The target was a stress-response A/B barrel domain-containing protein from Bacteroidota. Its binding site spanned a partly hydrophobic helical surface, the adjoining strands and nearby loops.

Target sequence: MKRVIFLMLIALILSTTVQGQESKEEIQYYRVLAIKFKFGKADEGINRGMNLFKQALTDIGRENMVFQSESGPYDLLVFDPVSKDSPFQDDFRGDHFKAMIEIMGSEEALMKEIQEWSELVESQEIYYYKRIG

The starting design was a 74-residue minibinder: DDDDDDDAIEELKKALKALLKIAARNGRVSGDILKVLFALVDYAKERAKDDKNKDKVDRIGLEVFLDLQYYSSQ

The predicted pose of the binder on its target:
């Protein structure tokens, strides 16, 4: 490794350590999933999602915020806490996936449920926000 | 043999990587993108030679579905 690249790696490690010392005042970032279901399918889509995707997060001790719309162009807004540099991390996804398999009983059953759920979706959009208040 | 089935899985991975890039560029996953995902999964399962590789295809499809739920900012 060239000396310049090595020094840059050391500086990056030190910067990460300093940010860790400020974690109690860290800015929280969110990935926001905005879902519109097909006409007449929102109640079913929300209930099936709460019973699978949300329940699996709860089973692994993770929290997100889920809002059903009273107005506007979407039926459901989901705020997932994420890190600044990566909207999705490693073991969270693996643990969430395992929990969903447990709920459905098998990978085959999970695949079938997700395909059926996806047929209820008209569209979904994904946004990246930071909390400023 | 298992090495010959690796081509179908590798082709699936390439197609799904392209799909993720499209979704990330647009910041949006339409119902059409989800249909394409499951069509690619079904096609790869039809080409898989045994149940072991069909299970791999299902796992890949599920992981990409989750990526589409969590991955649009790149």
């Amino acid at each position: 490794m060239k000396r310049v690249i090595f020094l840059m790696l050391i500086a990056l490690i030190l910067s990460t350590t300093v940010q860790g010392q400020e974690s109690k005042e860290e800015i929280q970032y969110y990935r926001v999933l905005a879902i519109k279901f097909k006409f007449g399918k929102a109640d079913e889509g929300i209930n099936r999602g709460m019973n699978l995707f949300k329940q699996a997060l709860t089973d692994i001790g993770r929290e997100n915020m889920v809002f059903q719309s009273e107005s506007g162009p979407y039926d459901l807004l989901v705020f997932d806490p994420v890190s600044k540099d990566s909207p999705f991390q490693d073991d969270f996804r693996g643990d969430h996936f395992k929990a969903m398999i447990e709920i459905m009983g098998s990978e085959e059953a999970l695949m079938k449920e997700i395909q059926e759920w996806s047929e209820l979706v008209e569209s979904q959009e994904i946004y990246y926000y930071k909390r400023i208040g | 043999d298992d090495d010959d089935d690796d081509d179908a899985i590798e082709e699936l991975k390439k197609a799904l990587k392209a799909l993720l890039k499209i979704a990330a560029r647009n910041g949006r996953v339409s119902g059409d993108i989800l249909k394409v995902l499951f069509a690619l999964v079904d096609y790869a399962k039809e080409r898989a030679k045994d149940d072991k590789n069909k299970d791999k295809v299902d796992r890949i499809g599920l992981e990409v579905f989750l990526d589409l739920q969590y991955y649009s900012s790149q």

All structures and outcomes here were computed, and none was verified by measurement. Each variant was made from, and compared with, the best design up to that point, called the parent. Mutations always refer to binder residues.

The first variant combined R28->K and G31->A. Binder loop residue R28 had formed a salt bridge with target E125, and G31, in helix 2, a backbone hydrogen bond with target E122. Predicted binding improved, and this variant became the parent. K28 lost the salt bridge but lay against target S123 and E125, while A31 kept the hydrogen bond and added packing against target E122. Either new contact may have helped.

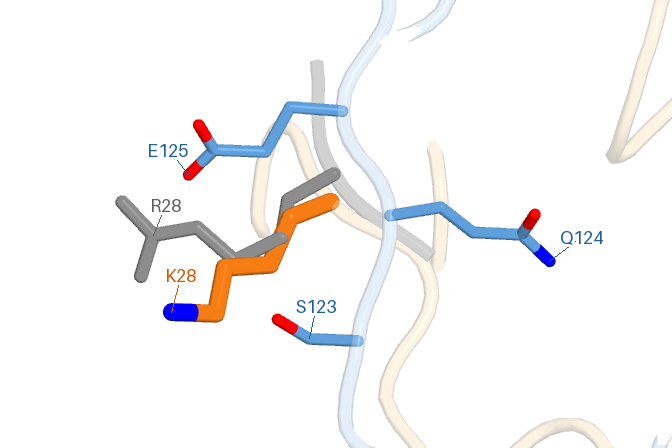
R28->K beside target S123, Q124 and E125, with the old side chain gray, the new one orange and target residues blue. Dashes in these pictures mark polar contacts in a single prediction; the text follows the consensus of the predictions, so the two can differ.

F38->I and Q69->W came together. Binder F38, in helix 2, had rested against target M111, I114, Q115 and S118, while Q69, in helix 3, hydrogen-bonded to target Q124. The predicted effect was strongly negative, and the pair was dropped. No reliable complex emerged, so lost packing at 38 and crowding at 69 both remained possible causes.

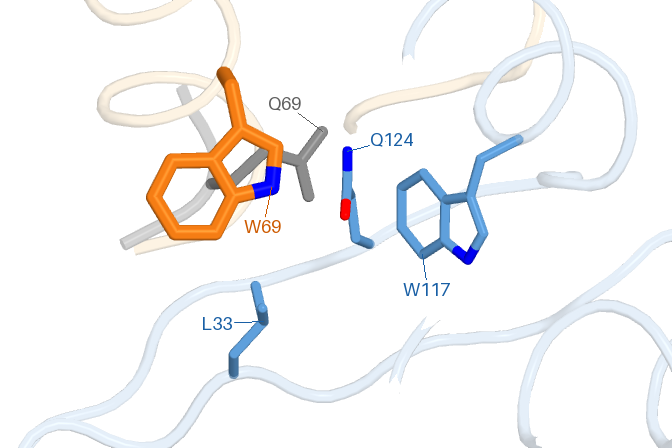
Q69->W laid onto the parent's pose, near target L33, W117 and Q124.

S72->T altered a loop residue that grazed target F88. Modelled binding held, and the parent stayed. Threonine packed against that ring, apparently too small an addition to matter.

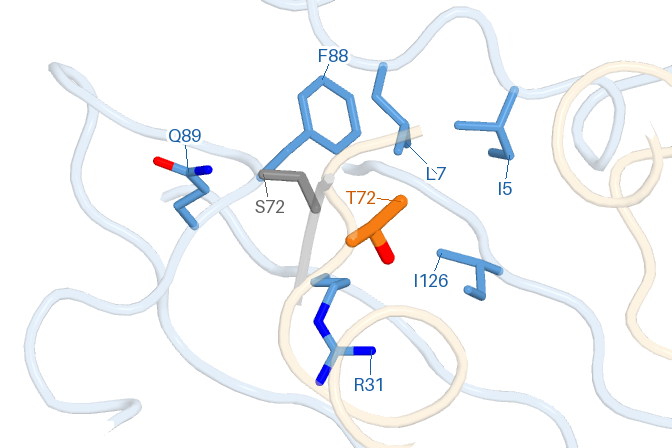
S72->T with target R31, F88 and I126.

A31->K replaced the alanine lying against target E122. With lysine in place, the binder was expected to bind about as well, so alanine remained. Lysine kept the backbone bond, formed a salt bridge with target E122 and touched target K38, whose like charge may have offset the gain.

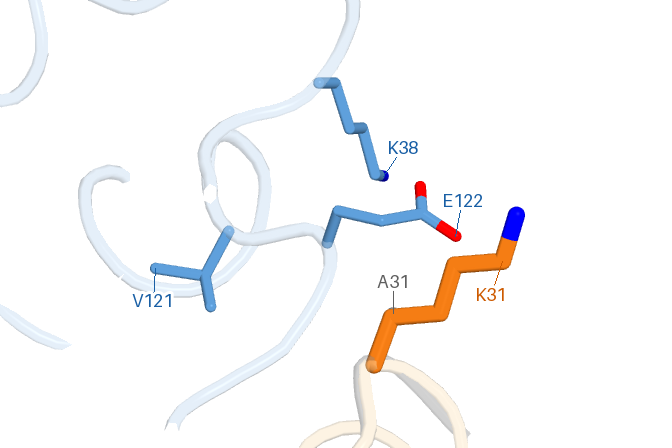
A31->K with target K38, V121 and E122.

Q69->L removed the side chain hydrogen-bonded to target Q124. Predicted binding was essentially unchanged, and the parent was kept. Leucine contacted target L33, F53 and W117, while binder L68 gained a backbone hydrogen bond to target Q124, plausibly compensating for the lost bond.

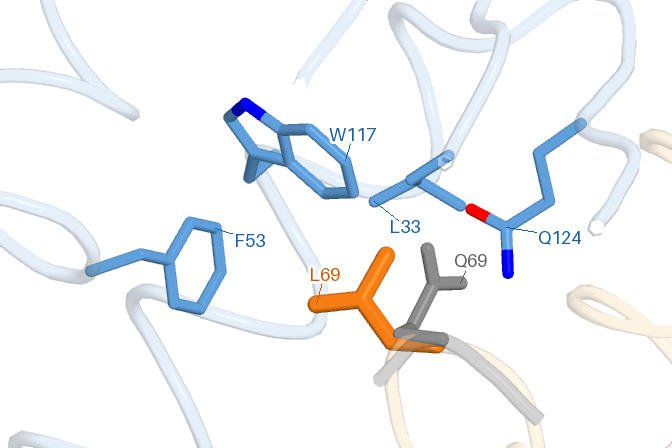
Q69->L with target L33, F53, W117 and Q124.

Y71->G removed a loop tyrosine that had leaned on target R93. The computed effect was positive, and the mutation was carried forward. Glycine only brushed target F88 and I126, so its contacts did not explain the gain. A like-charge approach between binder K35 and target K38 disappeared, but that had also happened in two neutral variants.

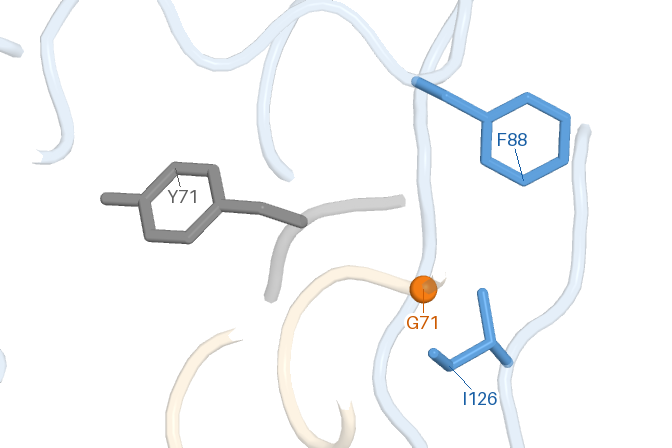
Y71->G near target F88 and I126, with the old binder laid onto the new pose.

S72->Y put a large ring where serine had skimmed target F88. Binding held in the model, and serine stayed. Tyrosine packed against target I126 and hydrogen-bonded to its backbone, suggesting that extra contacts from this loop position were worth little.

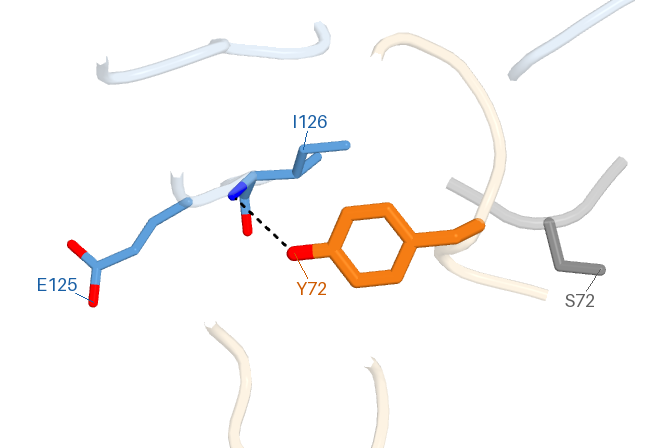
S72->Y with target E125 and I126.

S73->V changed the next loop residue, in marginal contact with target F88 and R93. The variant was predicted to bind much like the parent and was not adopted. Valine found no lasting contact, consistent with a peripheral position.

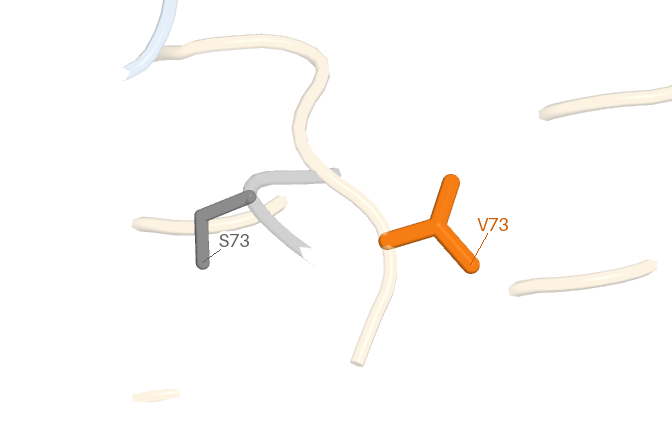
S73->V, with the old binder laid onto the new pose.

R59->S and G61->R both fell in helix 3. Binder R59 had packed against target F97 and paired with target E107, while G61 scarcely reached target M111. Predicted binding fell sharply, and both were discarded. The binder could not be placed with confidence. The lost salt bridge, the new bulk at 61 or both may have been responsible.

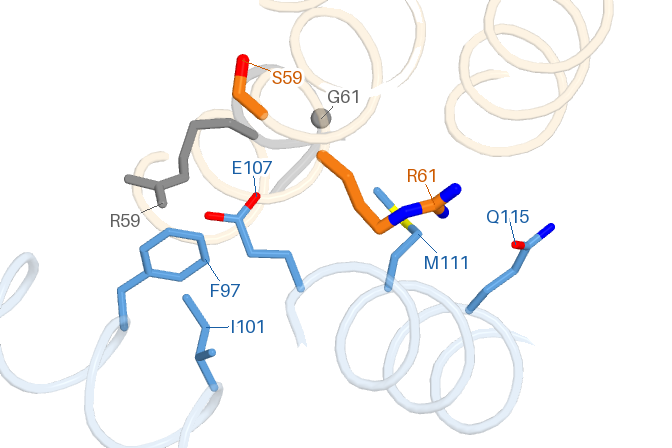
R59->S and G61->R laid onto the parent's pose, near target F97, E107 and M111.

F38->Q replaced the ring lying across target M111, I114, Q115 and S118. The modelled effect was strongly negative, so phenylalanine stayed. There was no dependable pose to inspect, but a flexible amide probably could not reproduce the ring's packing against this target helix.

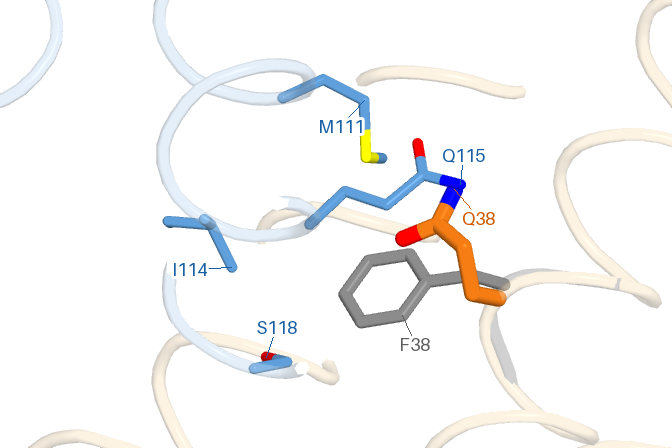
F38->Q laid onto the parent's pose, near target M111, I114, Q115 and S118.

L68->A accompanied Y70->R at the end of helix 3. Binder L68 had grazed target Q124 and I126, while Y70 contacted target R31 and F92 and hydrogen-bonded to target H96. Binding worsened in the prediction, and the parent stood. A68 made little contact. R70 kept the hydrogen bond and paired with target D90, but sat near target R31 and R93. Repulsion from these arginines was a plausible cause, though L68->A may have contributed.

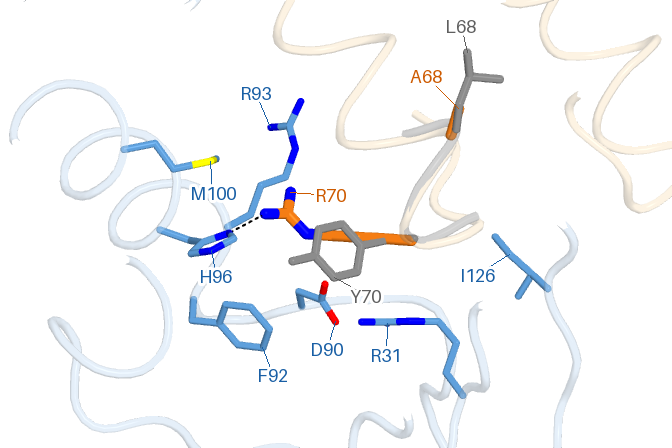
L68->A and Y70->R with target R31, D90, R93, H96 and I126.

L34->F enlarged a helix 2 residue resting on target S118 and V121. With this ring, the binder was expected to bind better, and it became the parent. Phenylalanine kept both contacts and reached target Q124, perhaps filling the space more fully in this parent, although binder A31 and F38 each lost some packing.

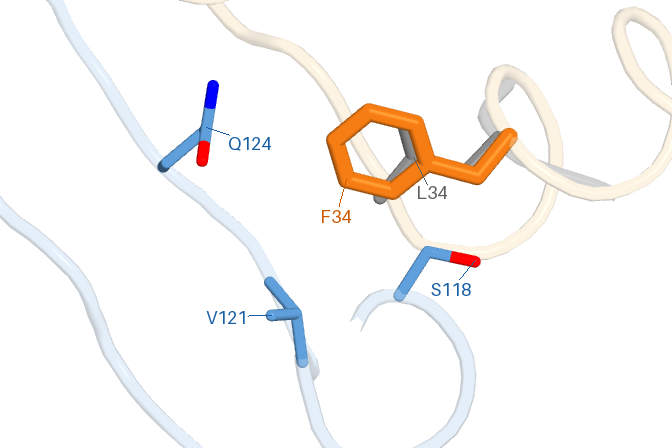
L34->F with target S118, V121 and Q124.

L66->N was paired with L68->A. Binder L66, in helix 3, had nestled against target R93, F97 and M100, while L68 lightly touched target Q124 and I126. Computed binding dropped steeply, and neither was kept. N66 no longer reached target M100, and binder R59 lost its packing on target F97, although A68 gained a backbone bond to target Q124. Placing an amide on a hydrophobic patch was the likelier cause, but it was not tested alone.

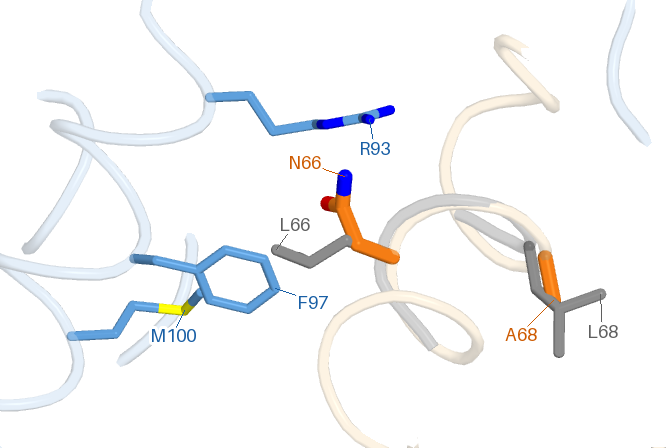
L66->N and L68->A with target R93, F97 and M100.

D58->K reversed the charge of a helix 3 residue lying against target M111. The predicted effect was negative, and aspartate was retained. Lysine left that methionine for a salt bridge with target E108, which apparently did not repay the lost packing.

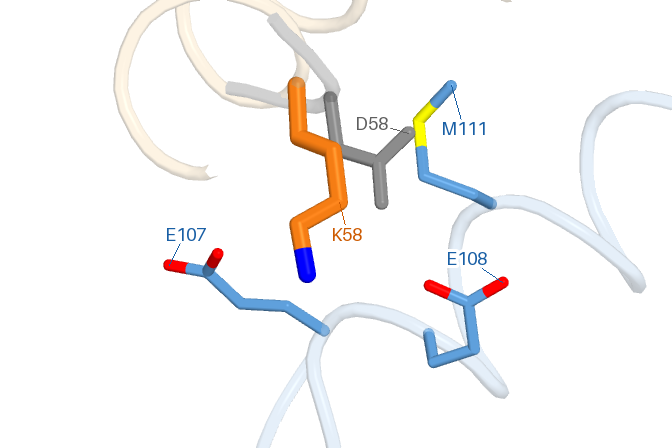
D58->K with target E107, E108 and M111.

F34->V shortened the side chain spanning target S118, V121 and Q124. Modelled binding worsened greatly, and the variant was set aside. No convincing complex was found. Valine, short and a poor helix former, may have left a gap or unsettled helix 2.

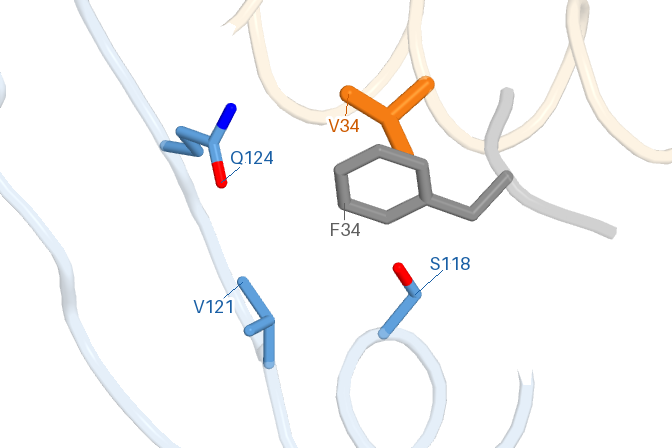
F34->V laid onto the parent's pose, near target S118, V121 and Q124.

F38->H came with L66->M. Binder F38 had contacted target M111, I114 and Q115, and L66 had contacted target R93, F97 and M100. With both in place, the binder was predicted to bind better and became the parent. Histidine kept a ring against target I114 and Q115 and hydrogen-bonded to target S118, while methionine retained leucine's partners. Binder V41 now reached target M111, binder L62 touched target E107, and binder E63 formed a salt bridge with target R93. A polar ring may have suited this partly polar surface, but the gain could not be assigned to either mutation.

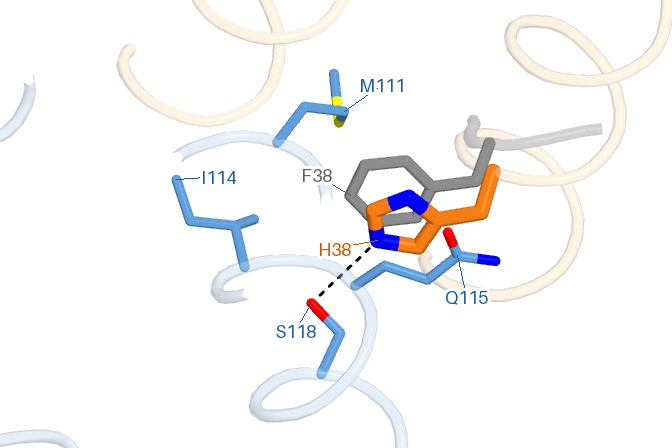
F38->H with target M111, I114, Q115 and S118.

F34->L was combined with D55->S. Binder F34 had covered target S118, V121 and Q124, while D55, in helix 3, just reached target E107. Predicted binding was about the same, and the parent was kept. Leucine lost the contact with target Q124, and serine remained peripheral. The ring's advantage at 34 may have depended on its neighbors, or D55->S may have masked its loss.

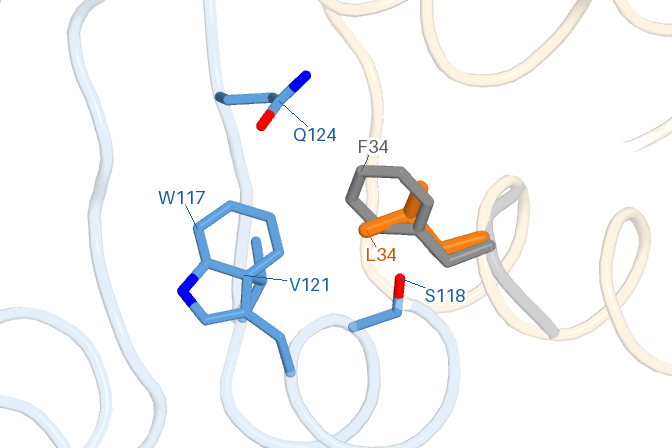
F34->L with target W117, S118, V121 and Q124.

F65->V replaced a helix 3 ring seated among target F53, I114 and W117. The computed effect was strongly negative, and phenylalanine stayed. The model gave no trustworthy arrangement, and valine was probably too small for this largely aromatic pocket.

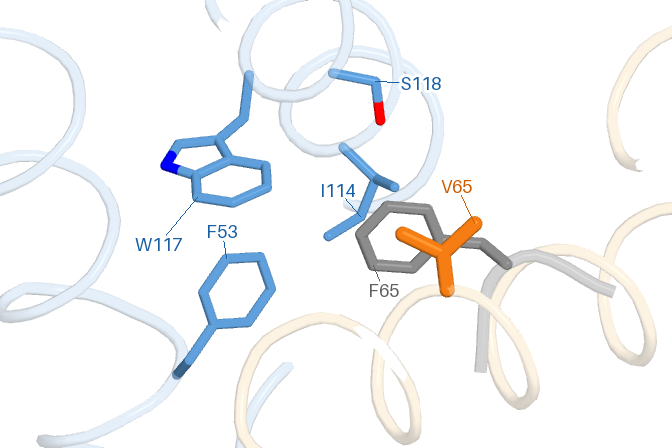
F65->V laid onto the parent's pose, near target F53, I114 and W117.

D4->E lengthened a helix 1 residue with no stable target contact. Predicted binding held, and the parent was unchanged. Glutamate made no steady contact either, as might be expected outside the interface.

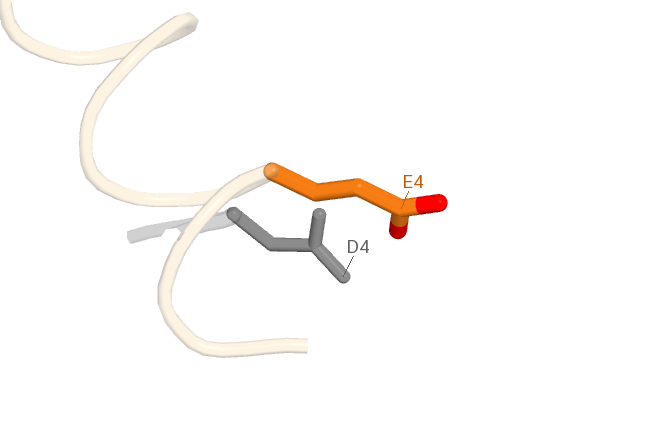
D4->E in the binder.

The best design overall carried R28->K, G31->A, L34->F, F38->H, L66->M and Y71->G, and was predicted to bind far better than the starting design, with a confidently modelled interface.

Final sequence: DDDDDDDAIEELKKALKALLKIAARNGKVSADIFKVLHALVDYAKERAKDDKNKDKVDRIGLEVFMDLQYGSSQ

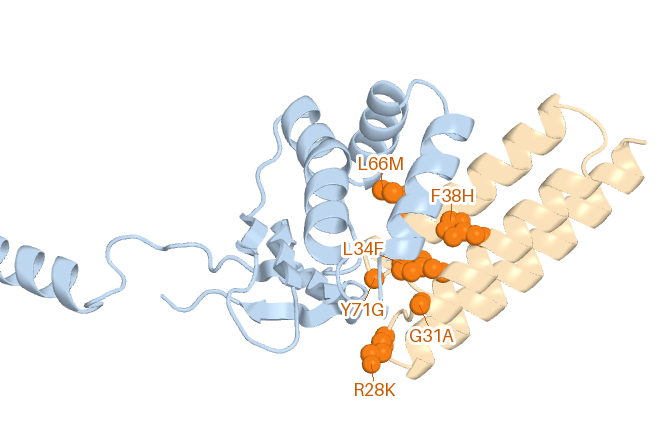
The final complex, with the target pale blue, the binder pale orange and side chains that differ from the start as orange spheres.

The predictions favored a binder anchored by substantial side chains on helices 2 and 3. These were phenylalanine at 65 against target F53, I114 and W117, phenylalanine or leucine at 34 against target S118 and V121, a flat ring at 38 against target I114 and Q115, and leucine or methionine at 66 against target F97 and M100. Histidine at 38 with methionine at 66 was the best pairing tried.

Around that core, the favored design kept backbone hydrogen bonds from binder 29 and 31 to target Q124 and E122, binder R59 beside target E107, acidic residues beside target R93, and binder Y70 bonded to target H96, though their separate contributions were not isolated. Binder position 69 accepted glutamine or leucine, glycine was preferred to tyrosine at 71, and mutations at 4, 72 and 73 mattered little. The predictions argued against valine at 34 or 65, glutamine at 38 and lysine at 58. From paired mutations only, they also cautioned against asparagine at 66, arginine at 70 and added bulk at 61 or 69.